# Antibody Fv substitutions against a Cyanophyceae peptidase A2 domain-containing protein

Target sequence: MPEPVRYAFISNDSAPEELGFRPFLPIVLSTEQHTVSSSGLLDTGATVNVLPYSIGVELGYEWERQTKALNLTGNLAQYEARVVVVQATIAELNPISLVFAWTRATTVPMILGQVNFFMEFNVCFYRSQLQFEISPKAPS

Starting Fv, numbered sequentially along each chain: VH: EVQLVESGGGLIQPGGSLRLSCAASGFTFSKYAMSWVRQAPGKGLEWVSVIIDSSRINYADSVKGRFTISRDNSKNTLYLQMSSLRAEDTAVYYCARIFLLSMEYWGQGTMVTVSS VL: DIQMTQSPFTLSASVGDRVTITCRASQSELSVLNWYQQKPGKAPKLLIYADHNLFSGVPSRFSGSESGTDFTLTISSLQPEDFATYYCQQSLGRLATFGQGTKVEIK

Structure prediction before any mutation:
């Protein structure tokens, strides 16, 4: 049984924030023929996972071929999003499939949200210590 | 070559128990979610269960509480422990490898018959 | 629970015909839909994954498309080996549901 994997909060190089640190999770995404190493913001307020446009292209997706559209909320609502599925690997944990809202937005990080990232992982935030933990297993 | 071979089927009385096995070869077993799917004689496919690991499992409502899916990555084997069997559980049981939320490769199935 | 309606239940066709099979899903936004072929006495085989992607080794005469909650499998020119039963299947997270199946028979 895998133990929780612990991570530090990190500052995003491209967007120094007032608080400076956010919970970005290192994550490897793959399709049958492509693999991309990246990171995603853990966001319990996001209903869905969000995939930046460029990462979907690197994974071999073509925008015009993804016809299942959905609407995002908030400051992403002005951008169309389309559904894609990818394999996700986090540390040495067993790989899983994640469904992403692939967006044309150019300045959004990858977002890991309720459907379906938080359905597959337990996450503990230790914000006062600038750390978080990921595990695939419910506390016993 | 990806191969999945089910075994452990047979004839059992209602209320009985049976354990199915699925032996996997030709791929790194631990890197894939696995599923059981059943098909009653002359009927369509019915999803039964999925396992990623010991903490990430799901079941169809029709079998929840009676069936237990498990895997042993050291033996490249998927299991289905069936208990409190009913006549409506009579089916061919397939195991399948999952990638990108699809059942890519399937075994040839093992028959379970539940009758008095 | 996800409900799938697959139609037609049976269709008769000749070699060379264009064949269209449909599935209507009750919930499709964050799910994916797959298509499988099954011949009598054999295990199913994956044809189409994630709505429209052709699985490795599947002939290009097979295609998938979607519009809203309607999903379509098309065989552009039916071949003798395509007489089989076809299933759609929807995945949402760790939940999966199959359609009722469509048997494609020789006319």
């Amino acid at each position: 049984m895998p133990e929780p994997v612990r991570y530090a909060f990190i500052s995003n190089d491209s967007a120094p924030e007032e608080l400076g640190f956010r919970p970005f999770l290192p994550i490897v995404l793959s399709t049958e023929q492509h693999t991309v190493s990246s990171s995603g913001l853990l966001d319990t307020g996001a209903t869905v996972n969000v995939l930046p446009y460029s990462i979907g292209v690197e994974l071999g997706y073509e925008w015009e071929r993804q016809t299942k559209a959905l609407n995002l909320t908030g400051n992403l609502a002005q951008y169309e999003a389309r559904v894609v599925v990818v394999q996700a690997t986090i540390a040495e944990l067993n790989p899983i499939s994640l469904v992403f809202a692939w967006t044309r937005a150019t300045t959004v990080p990858m977002i890991l949200g309720q459907v379906n990232f938080f359905m597959e992982f337990n996450v503990c935030f230790y914000r006062s210590q600038l750390q978080f933990e990921i595990s695939p297993k419910a506390p016993s | 070559e990806v191969q999945l071979v089910e075994s452990g089927g047979g004839l059992i009385q209602p209320g009985g128990s049976l354990r199915l096995s699925c032996a996997a070869s030709g791929f790194t077993f631990s890197k894939y979610a696995m599923s059981w799917v059943r098909q009653a004689p002359g009927k369509g496919l019915e999803w039964v269960s999925v396992i990623i690991d010991s903490s990430r499992i799901n079941y169809a409502d029709s079998v929840k509480g009676r069936f237990t899916i498990s895997r042993d990555n050291s033996k490249n084997t998927l299991y289905l422990q069936m208990s409190s069997l009913r006549a409506e559980d009579t089916a061919v049981y397939y195991c399948a490898r999952i990638f990108l939320l699809s059942m890519e490769y399937w075994g040839q199935g093992t028959m379970v018959t539940v009758s008095s | 629970d996800i409900q799938m309606t697959q139609s037609p239940f049976t269709l008769s066709a000749s070699v060379g015909d264009r064949v269209t099979i449909t599935c209507r899903a009750s919930q499709s936004e964050l799910s994916v839909l797959n298509w499988y072929q099954q011949k009598p006495g054999k295990a199913p085989k994956l044809l189409i994954y994630a709505d429209h992607n052709l699985f490795s080794g599947v002939p290009s005469r097979f295609s998938g498309s979607e519009s809203g909650t309607d999903f379509t499998l098309t065989i552009s020119s039916l071949q003798p080996e395509d007489f089989a039963t076809y299933y759609c299947q929807q995945s949402l997270g760790r939940l999966a549901t199959f359609g009722q199946g469509t048997k494609v028979e020789i006319k």

Nothing was measured: all structures and binding effects here are a model's predictions.

## Step 1: heavy Ser55 to Ala, light Glu29 to Pro

In the starting design, the first incumbent, heavy Ser55 hydrogen-bonded to the backbone of target Lys137, while light Glu29 grazed target Lys68, Leu70 and Val83. Predicted affinity was about unchanged, and the incumbent stayed. Ala55 gave up the hydrogen bond and Pro29 rested against target Leu70, so a small loss and gain may have cancelled.

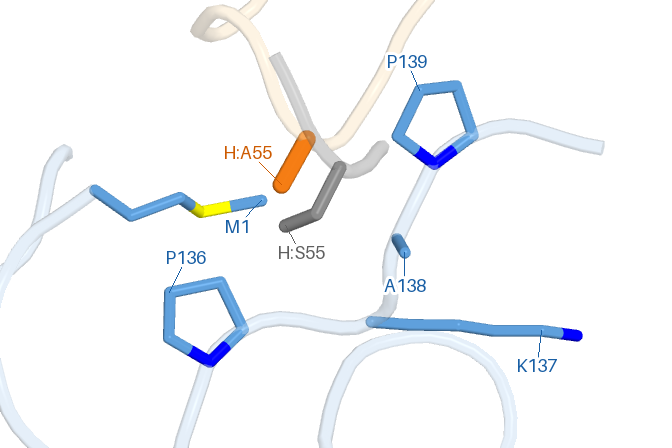
Heavy Ser55 to Ala near target Pro136 and Lys137, with the old side chain gray, the new one orange and target residues blue. Throughout, dashed lines are the polar contacts of just the one model drawn; the description keeps to bonds found in a majority of the models.

## Step 2: heavy Ser30 to Gly, light Arg94 to Thr

Heavy Ser30 brushed target Asn94 and Pro95, and light Arg94 formed a salt bridge with target Glu120. The variant was predicted to bind far worse and was dropped. It had no reliable pose. Threonine cannot supply the positive charge, a plausible cause, though the glycine may also have contributed.

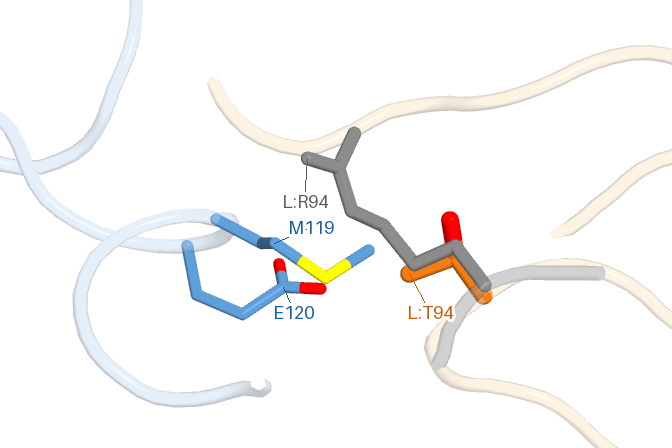
Light Arg94 to Thr beside target Met119 and Glu120.

## Step 3: heavy Phe99 to Tyr, heavy Leu101 to Ile

In CDR-H3, Phe99 lay against target Thr31, Glu32 and Gln87. Leu101 contacted target Val85 and Ser97, its backbone hydrogen-bonding to the latter. The predicted effect was strongly negative, so neither substitution was kept. The model could not place the variant confidently. An added hydroxyl or a branch near the backbone may have disturbed a close fit against the target's strands.

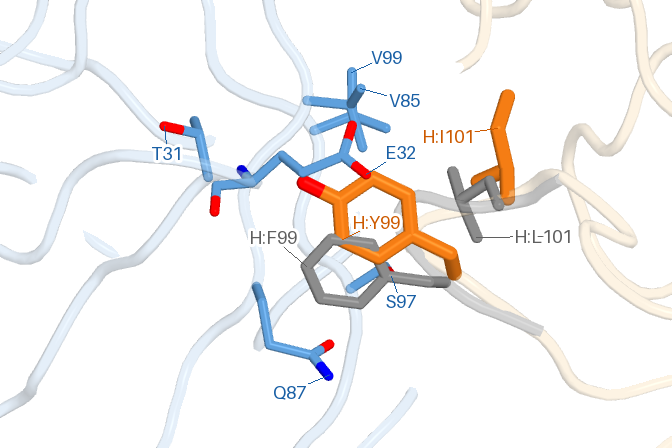
Heavy Phe99 to Tyr and Leu101 to Ile, overlaid on the earlier pose, with target Thr31, Val85, Gln87 and Ser97.

## Step 4: heavy Asp53 to Ser, heavy Leu100 to Met

Heavy Asp53 sat at the edge of target Asn94 and Pro136. Heavy Leu100 covered target Val85, Val86 and Gln87, with a backbone hydrogen bond to Ser97. By the model, this discarded variant was much less likely to bind. No dependable complex emerged. Flexible methionine may fit the strand less well than leucine, but the serine could also be responsible.

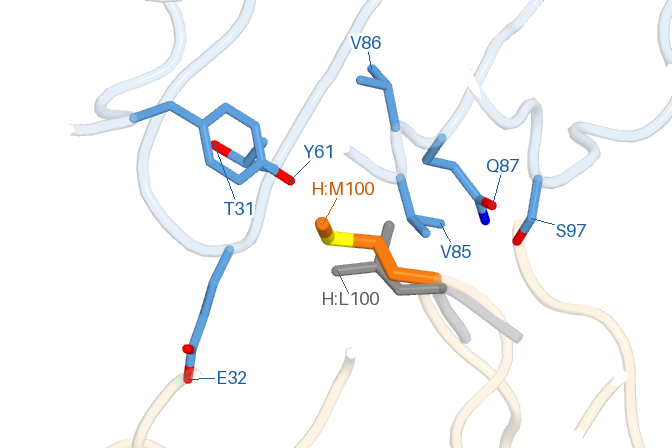
Heavy Leu100 to Met by target Val85, Val86, Gln87 and Ser97.

## Step 5: heavy Ser30 to Tyr, light Leu30 to Trp

Heavy Ser30 had only marginal contact with target Asn94 and Pro95, whereas light Leu30 nestled against target Val48 and Val115. The pair was expected to leave affinity much as it was, and the incumbent remained. Tyr30 stayed peripheral, while Trp30 extended the contact to target Leu70 and Val99. This hydrophobic patch apparently had room for a large ring, without a net benefit.

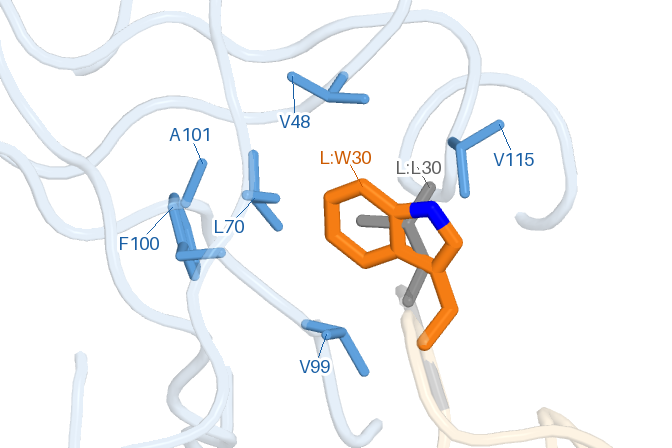
Light Leu30 to Trp among target Val48, Leu70, Val99 and Val115.

## Step 6: heavy Lys31 to Leu, light Leu30 to Ala

Heavy Lys31 skimmed target Gln87 and Pro95, and light Leu30 occupied the patch at target Val48 and Val115. Predicted affinity was far lower, and the pair was rejected. With the pose uncertain, the cause can only be inferred: alanine is probably too short to cover that nonpolar surface.

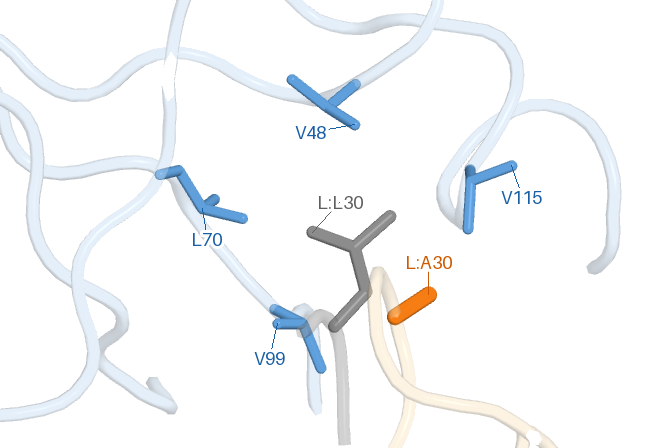
Light Leu30 to Ala facing target Val48, Leu70, Val99 and Val115.

## Step 7: heavy Lys31 to Asn, light Glu29 to Ile

Both old residues were peripheral, heavy Lys31 near target Gln87 and Pro95, light Glu29 near target Lys68, Leu70 and Val83. The predicted effect was neutral, leaving the incumbent in place. Asn31 met target Pro95, and Ile29 reached target Val48, Leu70, Val83 and Val115. Light Leu30 exchanged target Val48 for Asn116 and Met119, so the loop may mainly have redistributed its packing.

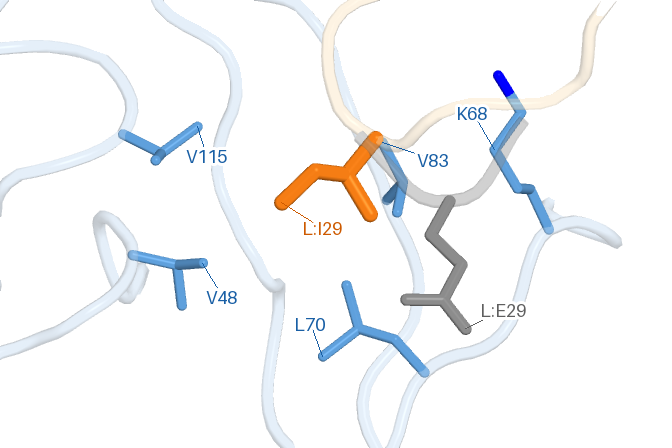
Light Glu29 to Ile with target Val48, Leu70, Val83 and Val115.

## Step 8: light Leu30 to Ile, light Arg94 to Lys

Light Leu30 touched target Val48 and Val115, and light Arg94 paired with target Glu120. These substitutions were expected to reduce affinity sharply and were not retained. The binding pose became unreliable. Although hydrophobicity and charge were conserved, isoleucine branches earlier than leucine and lysine lacks arginine's forked hydrogen-bonding group. Either difference could have mattered.

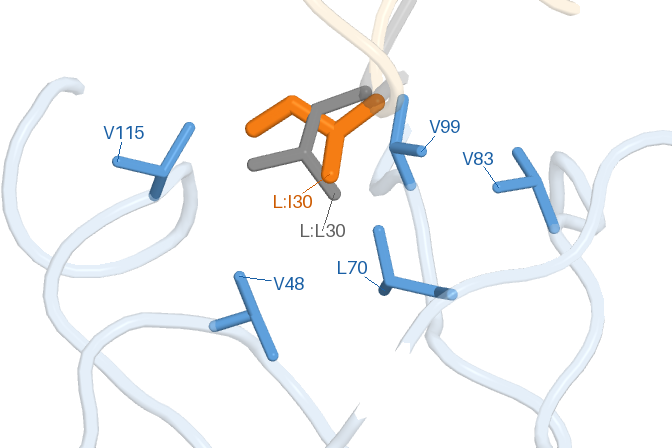
Light Leu30 to Ile near target Val48, Leu70 and Val115.

## Step 9: heavy Arg56 to Asn, light Phe55 to Leu

Heavy Arg56 hydrogen-bonded to the backbone of target Asn94 and leaned on Glu120 and Pro136. Light Phe55 only grazed target Glu32. The model made binding much less likely, and the incumbent stood. No trustworthy pose was found. Short, neutral asparagine probably could not span the site that arginine had occupied.

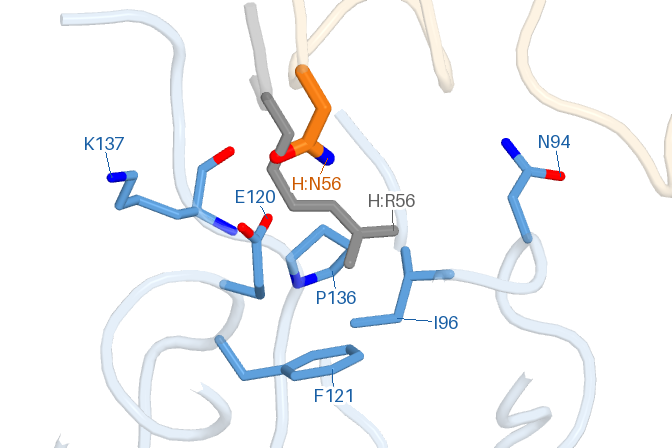
Heavy Arg56 to Asn with target Asn94, Glu120 and Pro136.

## Step 10: heavy Ser55 to Leu, light Gly93 to Leu

Heavy Ser55 bonded to the backbone of target Lys137, and light Gly93 had no consistent target contact. This variant was predicted to bind better and became the incumbent. Leu55 traded the hydrogen bond for packing against target Pro136, Ala138 and Pro139, while Leu93 reached target Asn116 and Met119. Burying more nonpolar surface at one or both sites probably helped.

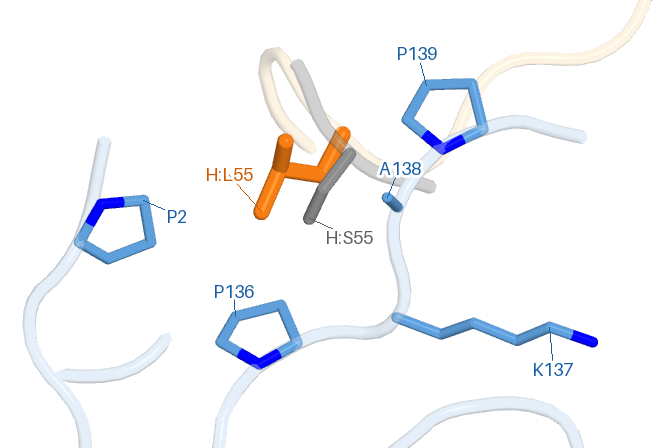
Heavy Ser55 to Leu beside target Pro136, Ala138 and Pro139.

## Step 11: heavy Ser30 to Phe, heavy Glu104 to Arg

Heavy Ser30 lay just within reach of target Asn94 and Pro95, and heavy Glu104 sat near the like-charged target Glu32. Predicted affinity was higher, and both substitutions were carried forward. Phe30 packed against target Pro95, and its backbone hydrogen-bonded to Asn94. Arg104 formed a salt bridge with target Glu32. Turning repulsion into attraction is a likely reason, though the ring may share the credit.

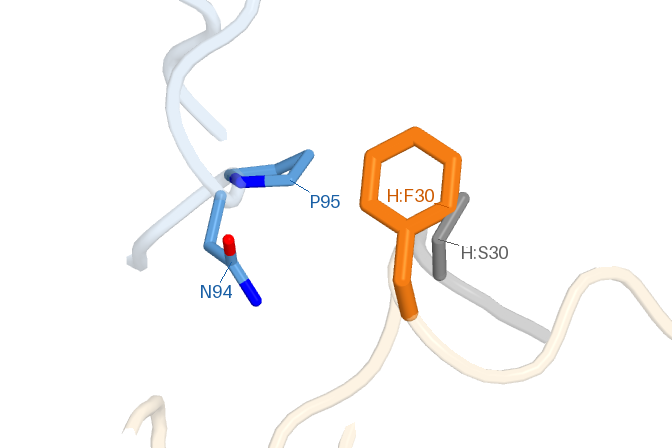
Heavy Ser30 to Phe next to target Asn94 and Pro95.

## Step 12: heavy Leu55 to Asn, light Val32 to Ile

Heavy Leu55 now contacted target Met1, Pro136, Ala138 and Pro139, and light Val32 touched target Val85. The variant was predicted to bind about equally well and was not adopted. Asn55 restored the hydrogen bond to target Lys137, while Ile32 made only glancing contact. Heavy position 55 seemed to accept polar or nonpolar residues, hinting that light Leu93 mattered more in step 10.

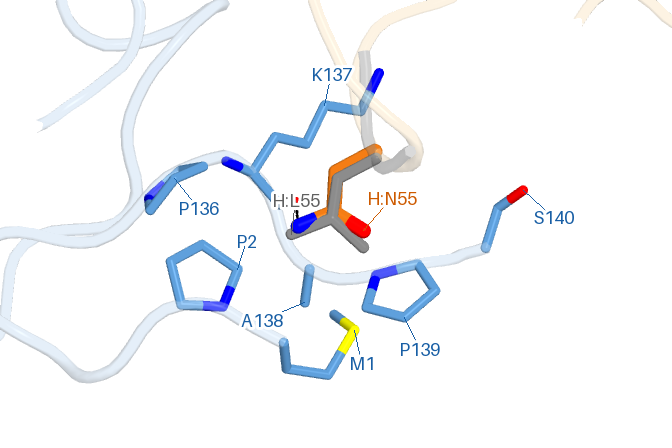
Heavy Leu55 to Asn along target Pro136, Lys137, Ala138 and Pro139.

## Step 13: heavy Lys31 to Gly, heavy Phe99 to Ser

In the incumbent, heavy Lys31 rested on target Pro95 and made a backbone hydrogen bond to Gln87. Heavy Phe99 covered target Thr31 and Gln87. The predicted effect was large and negative, and the pair was set aside. Both smaller residues barely reached the target, and light Val32 lost target Val85. Removing this much packing probably loosened the interface.

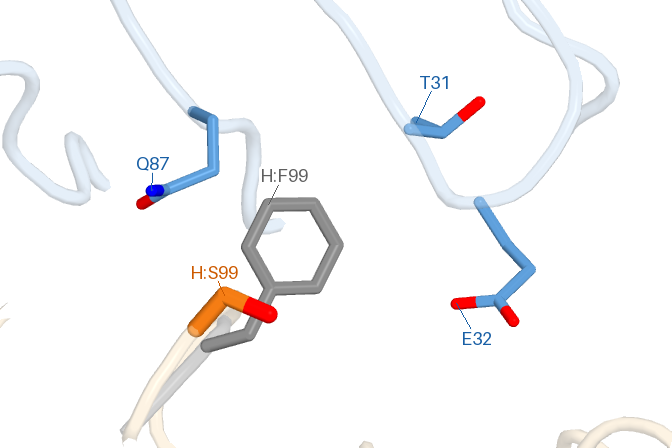
Heavy Phe99 to Ser opposite target Thr31, Glu32 and Gln87.

## Step 14: light Val32 to Ile, light Asp51 to Glu

Light Val32 lay against target Val85, and light Asp51 formed a salt bridge with target Lys68. By the model, binding was about as likely as before, so the incumbent was kept. Ile32 merely brushed target Lys68 and Val83, but Glu51 preserved the salt bridge. The flexible lysine could apparently accommodate either acid.

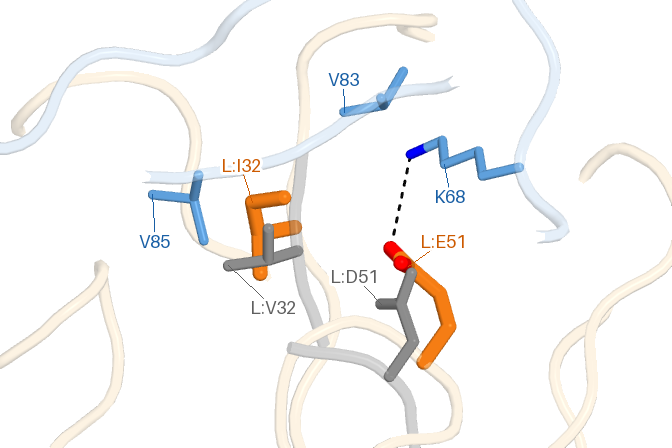
Light Val32 to Ile and Asp51 to Glu with target Lys68, Val83 and Val85.

## Step 15: heavy Phe30 to Tyr, heavy Arg56 to Leu

Heavy Phe30 engaged target Asn94 and Pro95. Heavy Arg56 touched target Ile96 and Pro136 and hydrogen-bonded to the backbone of Glu120. The variant was predicted to bind worse and was dropped. Tyr30 made only slight contact, and Leu56 packed against target Lys137 instead of arginine's partners. Losing the hydrogen bonds at both positions may explain the decline.

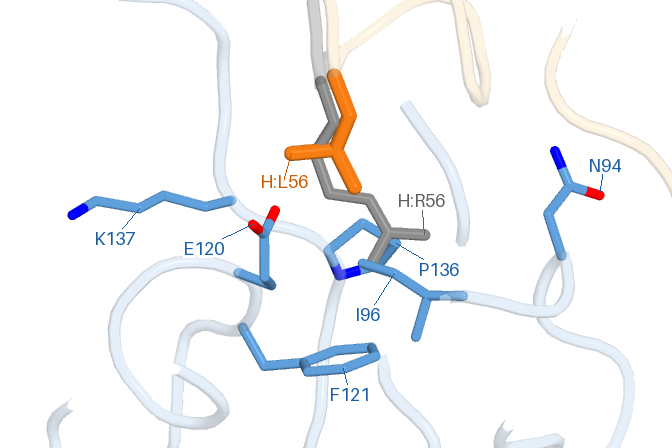
Heavy Arg56 to Leu near target Ile96, Glu120, Pro136 and Lys137.

## Step 16: heavy Phe30 to Pro, light Tyr49 to Phe

Heavy Phe30 sat on target Pro95 with its backbone bonded to Asn94, while light Tyr49, in the framework, grazed target Glu32. Predicted affinity fell, and the incumbent was retained. Pro30 scarcely touched the target and Phe49 had no stable contact. Heavy Ile52 and Arg56 also lost hydrogen bonds, suggesting that proline's rigid ring unsettled the neighboring loops.

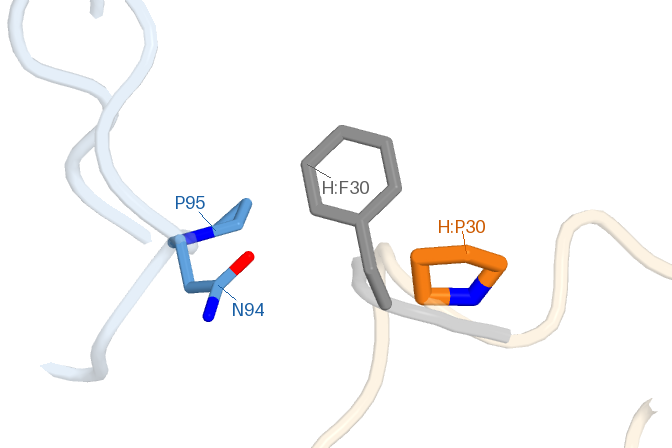
Heavy Phe30 to Pro by target Asn94 and Pro95.

## Step 17: heavy Lys31 to Tyr, light Val32 to Ile

Heavy Lys31 contacted target Pro95 and bonded through its backbone to Gln87, and light Val32 touched target Val85. The pair was expected to enhance affinity and replaced the incumbent. Tyr31 kept those interactions and added packing against target Gln87, while heavy Phe30 gained packing on target Leu93 and Asn94. Ile32 only skimmed target Lys68 and had appeared in two neutral variants, so the tyrosine was the likelier contributor.

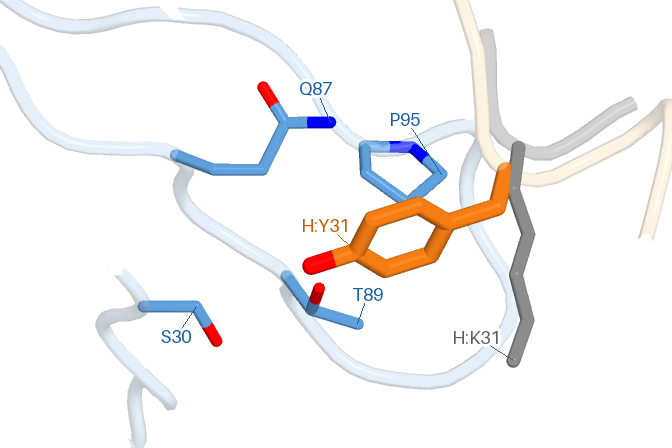
Heavy Lys31 to Tyr with target Ser30, Gln87, Thr89 and Pro95.

## The resulting design

The best design overall came from step 17 and carried heavy Phe30, Tyr31, Leu55 and Arg104 with light Ile32 and Leu93. It was predicted to bind far better than the starting Fv, with moderate confidence in the modelled interface.

Final sequence: VH: EVQLVESGGGLIQPGGSLRLSCAASGFTFFYYAMSWVRQAPGKGLEWVSVIIDSLRINYADSVKGRFTISRDNSKNTLYLQMSSLRAEDTAVYYCARIFLLSMRYWGQGTMVTVSS VL: DIQMTQSPFTLSASVGDRVTITCRASQSELSILNWYQQKPGKAPKLLIYADHNLFSGVPSRFSGSESGTDFTLTISSLQPEDFATYYCQQSLLRLATFGQGTKVEIK

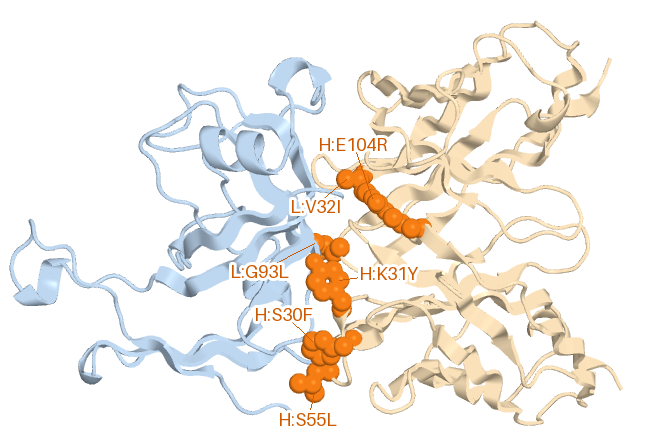
The final complex, with the target pale blue, the binder pale orange and side chains that differ from the start as orange spheres.

## What the target wants from a binder

Because substitutions came in pairs, individual preferences remain inferences. The predictions favored keeping heavy Phe99, Leu100 and Leu101 against the target strands bearing Thr31, Val85 to Gln87 and Ser97. They also favored aromatic residues near target Pro95, specifically heavy Phe30 and Tyr31. On the light chain, leucine or tryptophan suited position 30 against target Val48, Leu70 and Val115, and leucine suited position 93 beside target Met119.

Complementary charges were favored around this packing: arginine at heavy 104 for target Glu32, arginine at heavy 56 and light 94 for target Glu120, and either acid at light 51 for target Lys68. Heavy 55 and light 29 and 32 appeared more permissive.

The predictions argued against an acid facing target Glu32, replacing heavy Arg56 or light Arg94, shrinking heavy Phe99 or light Leu30, and placing glycine or proline at heavy 30. Even conservative substitutions at heavy 99 to 101 appeared only in variants predicted to bind far worse.